The starting design was a nanobody set against arginyl-tRNA synthetase from Enterobacteriaceae, possibly just one domain of the enzyme. All structures and binding outcomes here came from computer prediction, and none was measured in the lab.

Target sequence: MNIQALLSEKVSQAMIAAGAPADCEPQVRQSAKVQFGDYQANGMMAVAKKLGMAPRQLAEQVLTHLDLNGIASKVEIAGPGFINIFSRPGISGAARSAGAGFRSSGRHPTD

Starting nanobody: QVQLVESGGGLVQPGRSLRLSCAASGYTLSDSAVAWYRQAPGKQRELVASILSDGTTNYADSVKGRFTISRDNGKNTVYLQMNSLKPEDTAVYYCNVGGRLYWGQGTQVTVSS

The two are predicted to dock like this:
């Protein structure tokens, strides 16, 4: 499975759970600055405007619904309301290599 | 490395109170949302309460008016004050940060006659 597509699905589901419209766009892109993660979601900016909310507050609510177990090692909110996603070691390598995607199944990960 | 340690659980009678604590290391709790979840046997883990970086709080309908989440930034600790406990509040309670990625080991709350 394409990691960017998987992240987009997870972020949109979390945005909808946080009150976003069913047709919301998570806008997951590869991060512009590698030290801030592998991917960035910035779809909260437009949705927060529609909801009359601060984008950072919406992003924080989205994080409470965002389940990236086995995919991300860290998520954080940056800037006015972006979500930075740090891929787990091996997940990024598996997604960039010819090998099959690696997935951790089972319990919540510990670092 | 992020570590979360929950404490304060126990066995109590209905109508009593407990205060849970979540102490964090390797993560600054004041910079992000912190959440309490609970999981009863055979059920999915559910969000109970959250506190955002600006202090805004949210609660599940089942606990509104009975539970209060708070944060002590000086101690890097988040609390869940649980008043008027009911048998249906029986669960393992987990502290969470980092968008459901970092969890503590959980603390058991049992409300029973």

With each chain numbered sequentially, the nanobody's CDR2 lay along a target helix: L52 rested on Q57 and E60, while S53 hydrogen-bonded to E60 and D54 to Q57. A33 in CDR1 also touched E60, and framework Y37 hydrogen-bonded to the target backbone at T64. In CDR3, R100 lay across the target's T64 to D67, L101 nestled against L68, A72, K74 and V75, and Y102 hydrogen-bonded to the backbone of S73.

The first candidate, L52D, was predicted to diminish binding. Leucine had covered the target's Q57 and E60, and with aspartate no reliable pose emerged. The swap probably removed useful nonpolar surface while putting a negative charge beside E60.

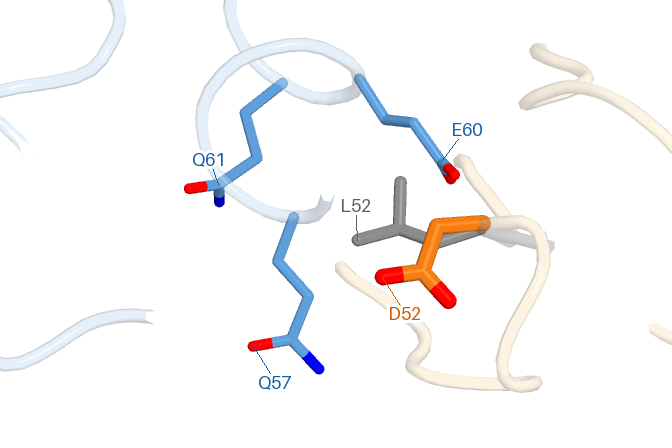
L52D overlaid on the earlier pose near target Q57, E60 and Q61, with the old side chain gray, the new one orange and target residues blue. Only one of the repeated predictions is pictured each time, with dashes for its possible hydrogen bonds; a bond that most other predictions lack is treated as absent in the text.

G99L, in CDR3, was expected to be a weaker binder than the start. Glycine had only grazed the target's L63, L66 and V75. That hydrophobic patch might seem to invite leucine, but the nanobody no longer docked convincingly, perhaps for lack of room.

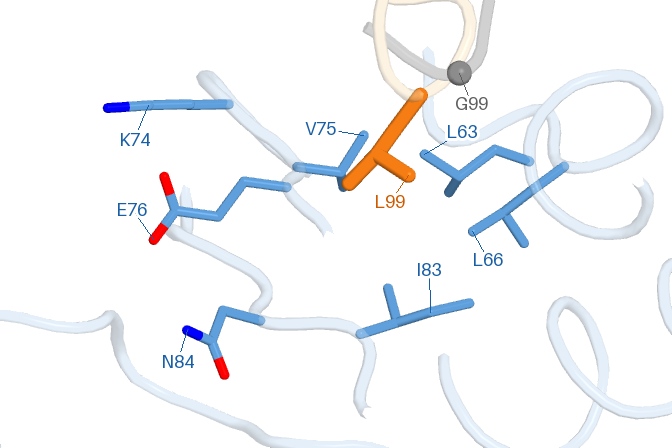
G99L overlaid on the earlier pose, near target L63, L66 and V75.

With S53L/Y102H, predicted binding was reduced and the pose became uncertain. Leucine could not reproduce serine's side-chain hydrogen bond to target E60, and histidine might not reach the S73 backbone as tyrosine had. Either swap could have been responsible.

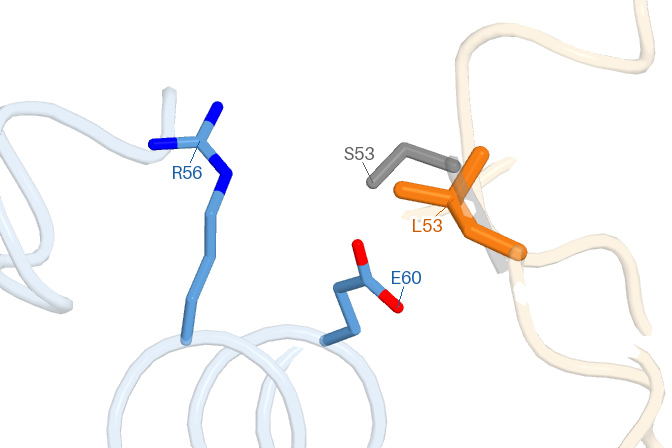
S53L beside target R56 and E60.

S53Q/R100F also scored below the start, with no dependable placement. Glutamine may have been too long for serine's bond to target E60, while phenylalanine replaced a flexible, charged side chain lying near D67. Their effects could not be separated.

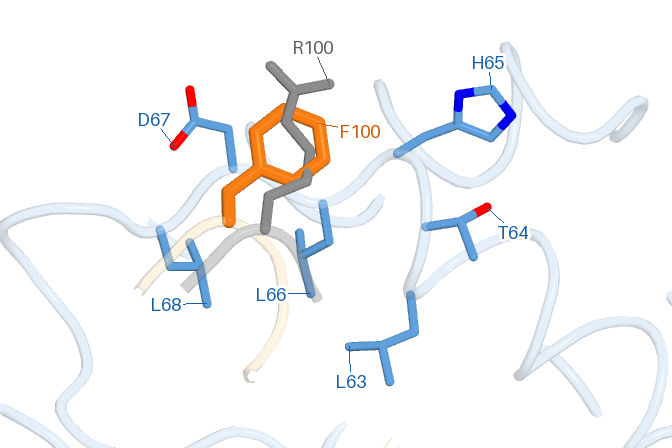
R100F beside the target stretch from L63 to L68.

L52F was predicted to diminish binding. Although phenylalanine kept the position nonpolar, the model could not settle on a pose, suggesting that a rigid ring fitted poorly where leucine had met the target's Q57 and E60.

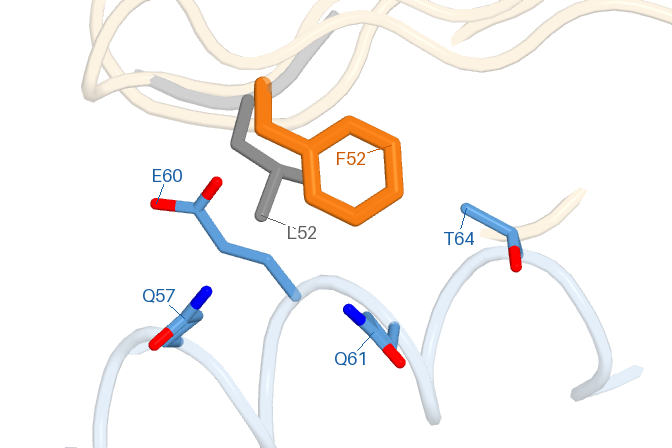
L52F with target Q57, E60, Q61 and T64.

D54K was predicted to boost binding, and it became the running best. Lysine still leaned on target Q57 but gave up aspartate's hydrogen bond. Nearby, the nanobody's S53 gained a bond to Q57, N58 gained one to Q61, and L52 extended onto Q61, although L101 lost touch with L68. Removing a negative charge near the target's E60 may have let CDR2 seat better.

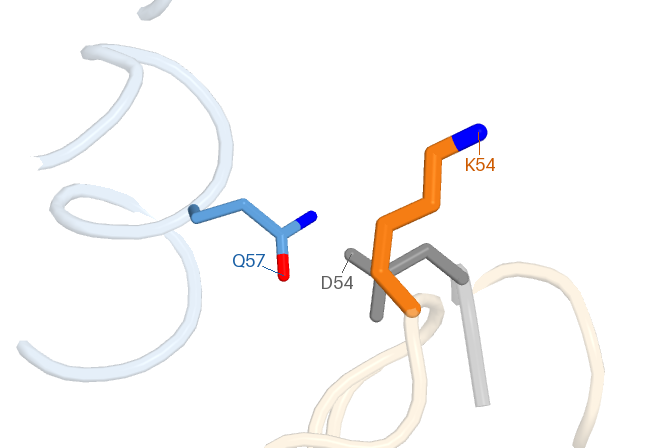
D54K next to target Q57.

Built on D54K, L101A was expected to be a much weaker binder. Leucine had been resting on K74 and V75 in the target's strand, and alanine left no credible pose. A methyl group was probably too small to anchor CDR3 there.

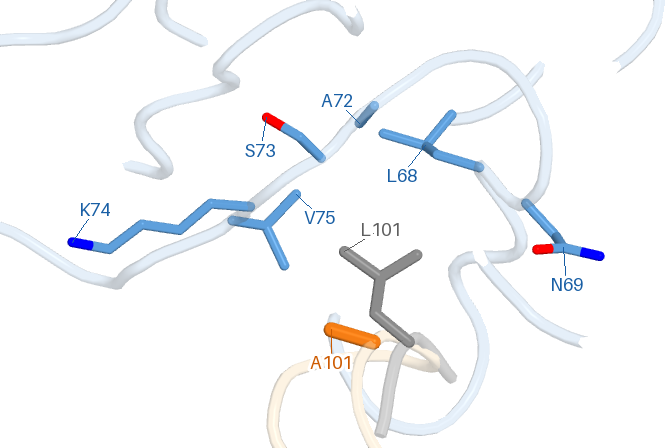
L101A overlaid on the earlier pose, near target L68, A72, K74 and V75.

L101H scored far below the running best too, again without a clear docking position. Histidine offered bulk, but a flat, polar ring seemed a poor substitute for leucine against V75 and the nonpolar stem of K74 on the target.

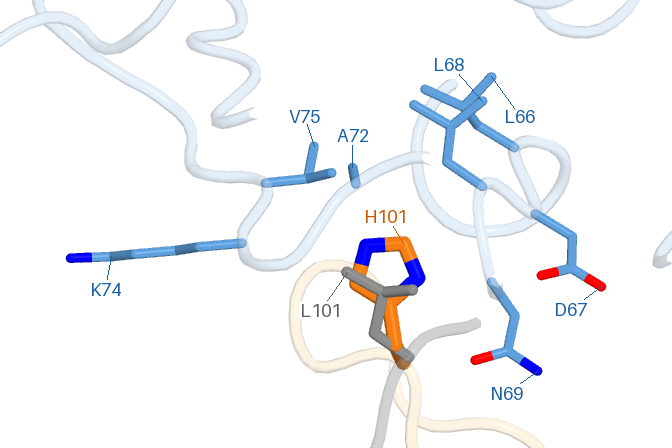
L101H among target L68, A72, K74 and V75.

For G99P, predicted binding was sharply reduced and the placement unresolved. Proline restricts the backbone as well as adding bulk, so, as with leucine, the loop may have missed glycine's compactness or flexibility beside the target's L63, L66 and V75.

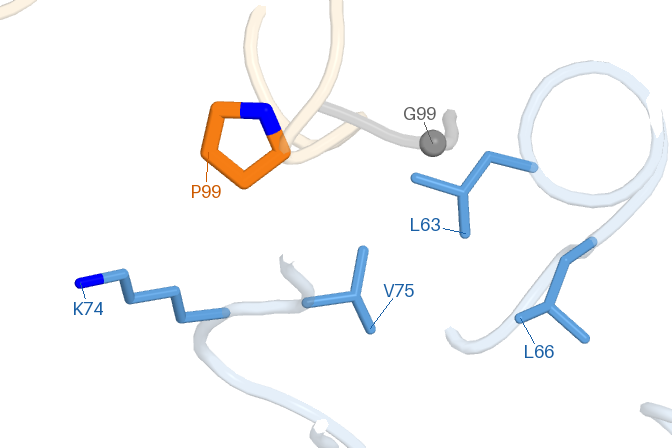
G99P overlaid on the earlier pose, near target L63, L66 and V75.

G99I/R100N was predicted to diminish binding greatly, and it yielded no trustworthy pose. In the running best, R100 hydrogen-bonded to the target's T64 backbone and lay along H65 to D67. Shortening it may have mattered, though the earlier swaps at 99 made isoleucine a natural suspect.

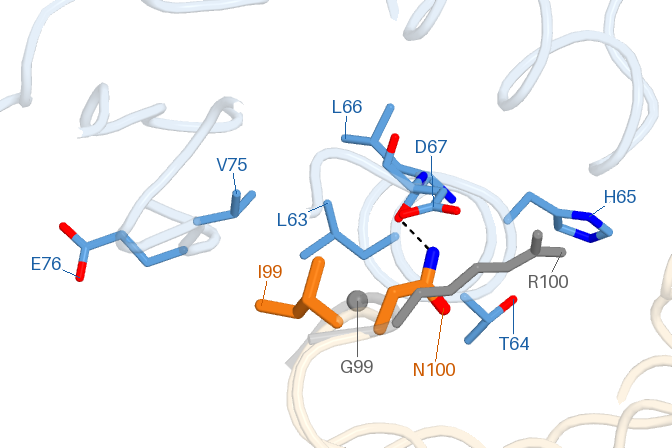
G99I/R100N near target L63 to D67 and V75.

A33H/Y102T scored below the running best, with its position on the target in doubt. Histidine may have crowded the spot where alanine met target E60. Y102 by then only brushed S73, but its share of the loss was not isolated.

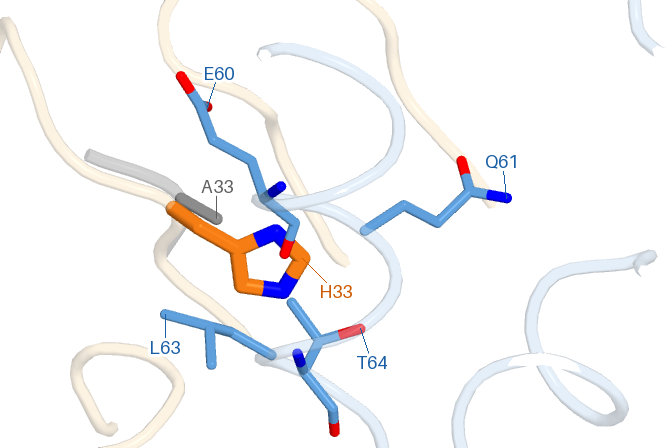
A33H overlaid on the earlier pose, near target E60, Q61, L63 and T64.

A33G was expected to be a stronger binder, and it joined D54K in the running best. Where alanine had pressed against target E60, glycine hydrogen-bonded to it through the backbone, and L101 regained contact with target L68. Dropping the methyl group plausibly let CDR1 approach more closely.

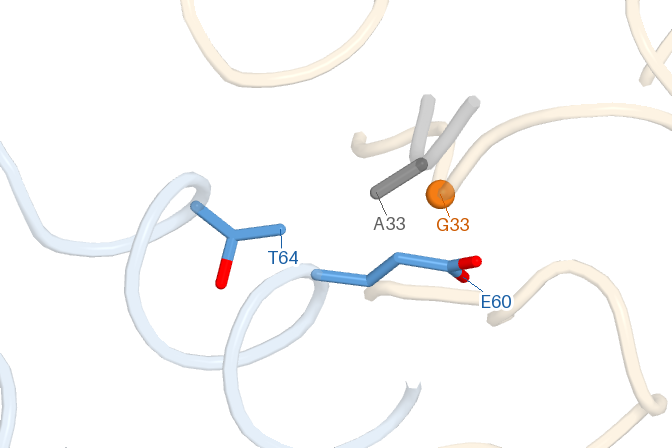
A33G with target E60 and T64.

With S32Q/R100N added, predicted binding was improved, and both swaps were carried forward. Glutamine skimmed target E60 just as serine had, and position 100, which had by then lost steady contact with the target, gained none with asparagine. The contacts did not explain the gain, and neither swap could be credited alone.

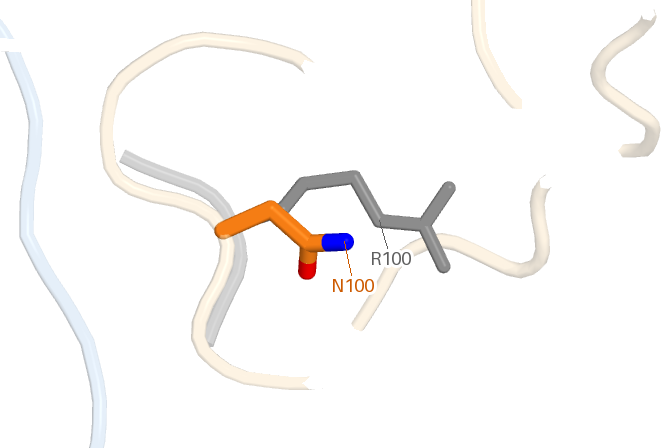
R100N, with no target residue near enough to be drawn.

A35V/L101I scored far below this new running best and could not be placed reliably. A35 had been sitting against target T64, and L101 against L68, A72 and S73. Both swaps added branching next to the backbone, which might have disturbed either fit.

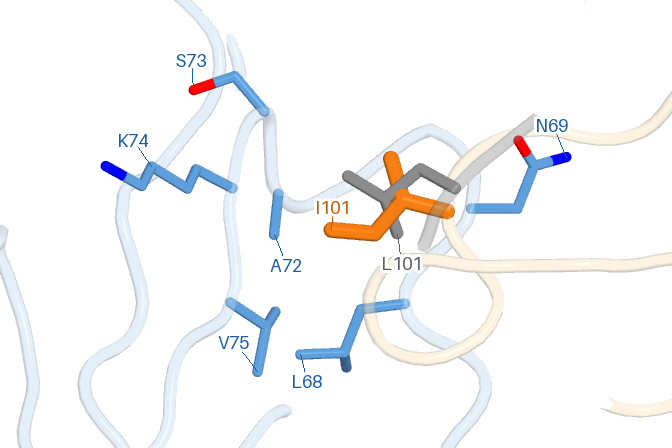
L101I near target L68, N69 and A72 to V75.

G98A left predicted binding essentially unchanged and was not kept. Glycine had hovered at the edge of the target's L63 and T64, whereas alanine settled onto L63, and L101 picked up V75. There was apparently room for a methyl group, but the extra contact brought no clear benefit.

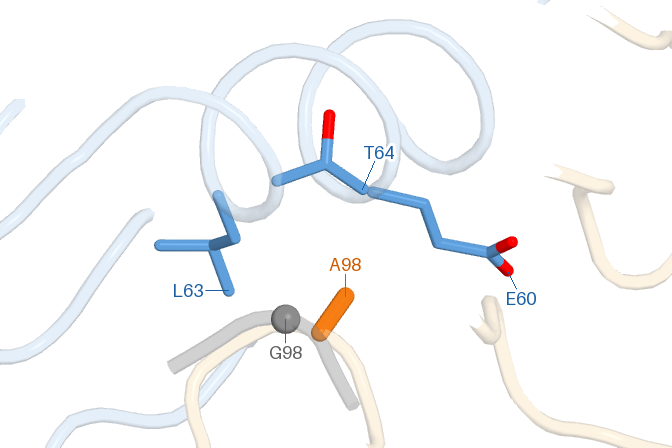
G98A beside target E60, L63 and T64.

Q32K was expected to be a far weaker binder. Glutamine had made only glancing contact with target E60, and although lysine might have been expected to pair with that acid, no convincing pose remained. The contacts offered no explanation for so large a loss.

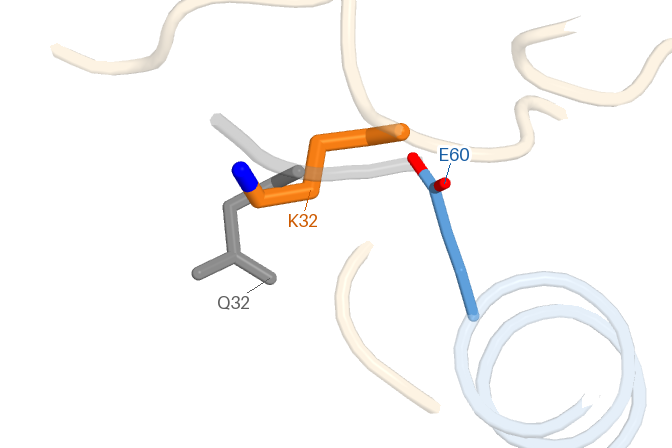
Q32K near target E60.

L52I was predicted to diminish binding substantially. Isoleucine touched the same target residues, Q57, E60 and Q61, but the pose shifted. The nanobody's S53 and K54 lost their hydrogen bonds to Q57, and A35 left T64. New contacts, from S50 to target T64 and from N100 to target L66 and D67, did not compensate. Taken with aspartate and phenylalanine, this suggested that leucine's particular shape helped position CDR2.

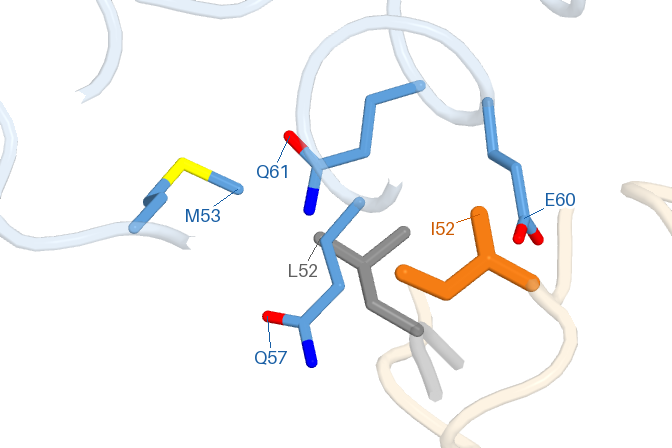
L52I with target M53, Q57, E60 and Q61.

For N58Y/Y102L, predicted binding was greatly reduced, with no well-defined pose. N58 had hydrogen-bonded to target Q61, while Y102 had no lasting target contact. That pointed toward the bulky tyrosine at 58, though neither swap was tried alone.

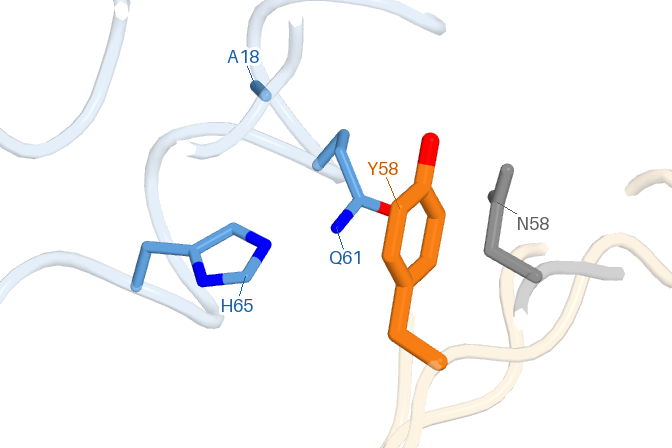
N58Y near target A18, Q61 and H65.

The best design overall was S32Q/A33G/D54K/R100N. It was expected to be a much stronger binder than the start, although its modelled interface was only moderately confident.

Final nanobody: QVQLVESGGGLVQPGRSLRLSCAASGYTLSDQGVAWYRQAPGKQRELVASILSKGTTNYADSVKGRFTISRDNGKNTVYLQMNSLKPEDTAVYYCNVGGNLYWGQGTQVTVSS

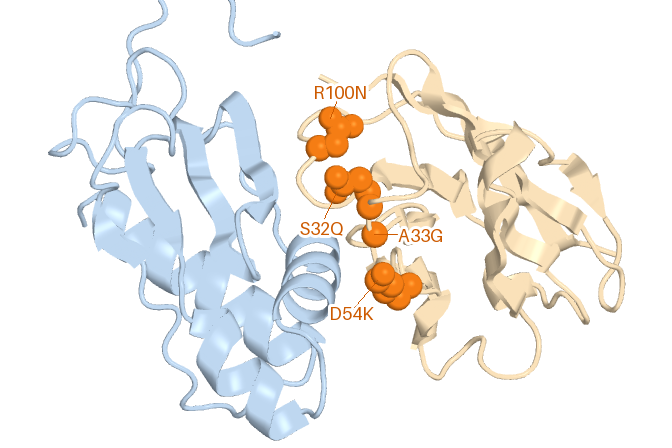
The final complex, with the target pale blue, the nanobody pale orange and side chains that differ from the start as orange spheres.

For this target, the predictions favored a close, largely polar fit along the helix from Q57 to H65. On the nanobody, that meant glycine at 33 offering its backbone to E60, and short polar side chains at 53 and 58 bonding to Q57, E60 and Q61. Lysine was preferred to aspartate at 54. Leucine at 52 covered the same helix, with A35 and Y37 meeting target T64 and framework L47 resting on H65. A second leucine, at 101, held the target's loop and strand around L68, A72 and S73.

The predictions argued against replacing either leucine, even with a similar side chain, against anything tried in place of glycine at 99, and against lysine at 32. Larger residues at 33, 35, 53 and 58 also looked unpromising, though that evidence came only from paired swaps.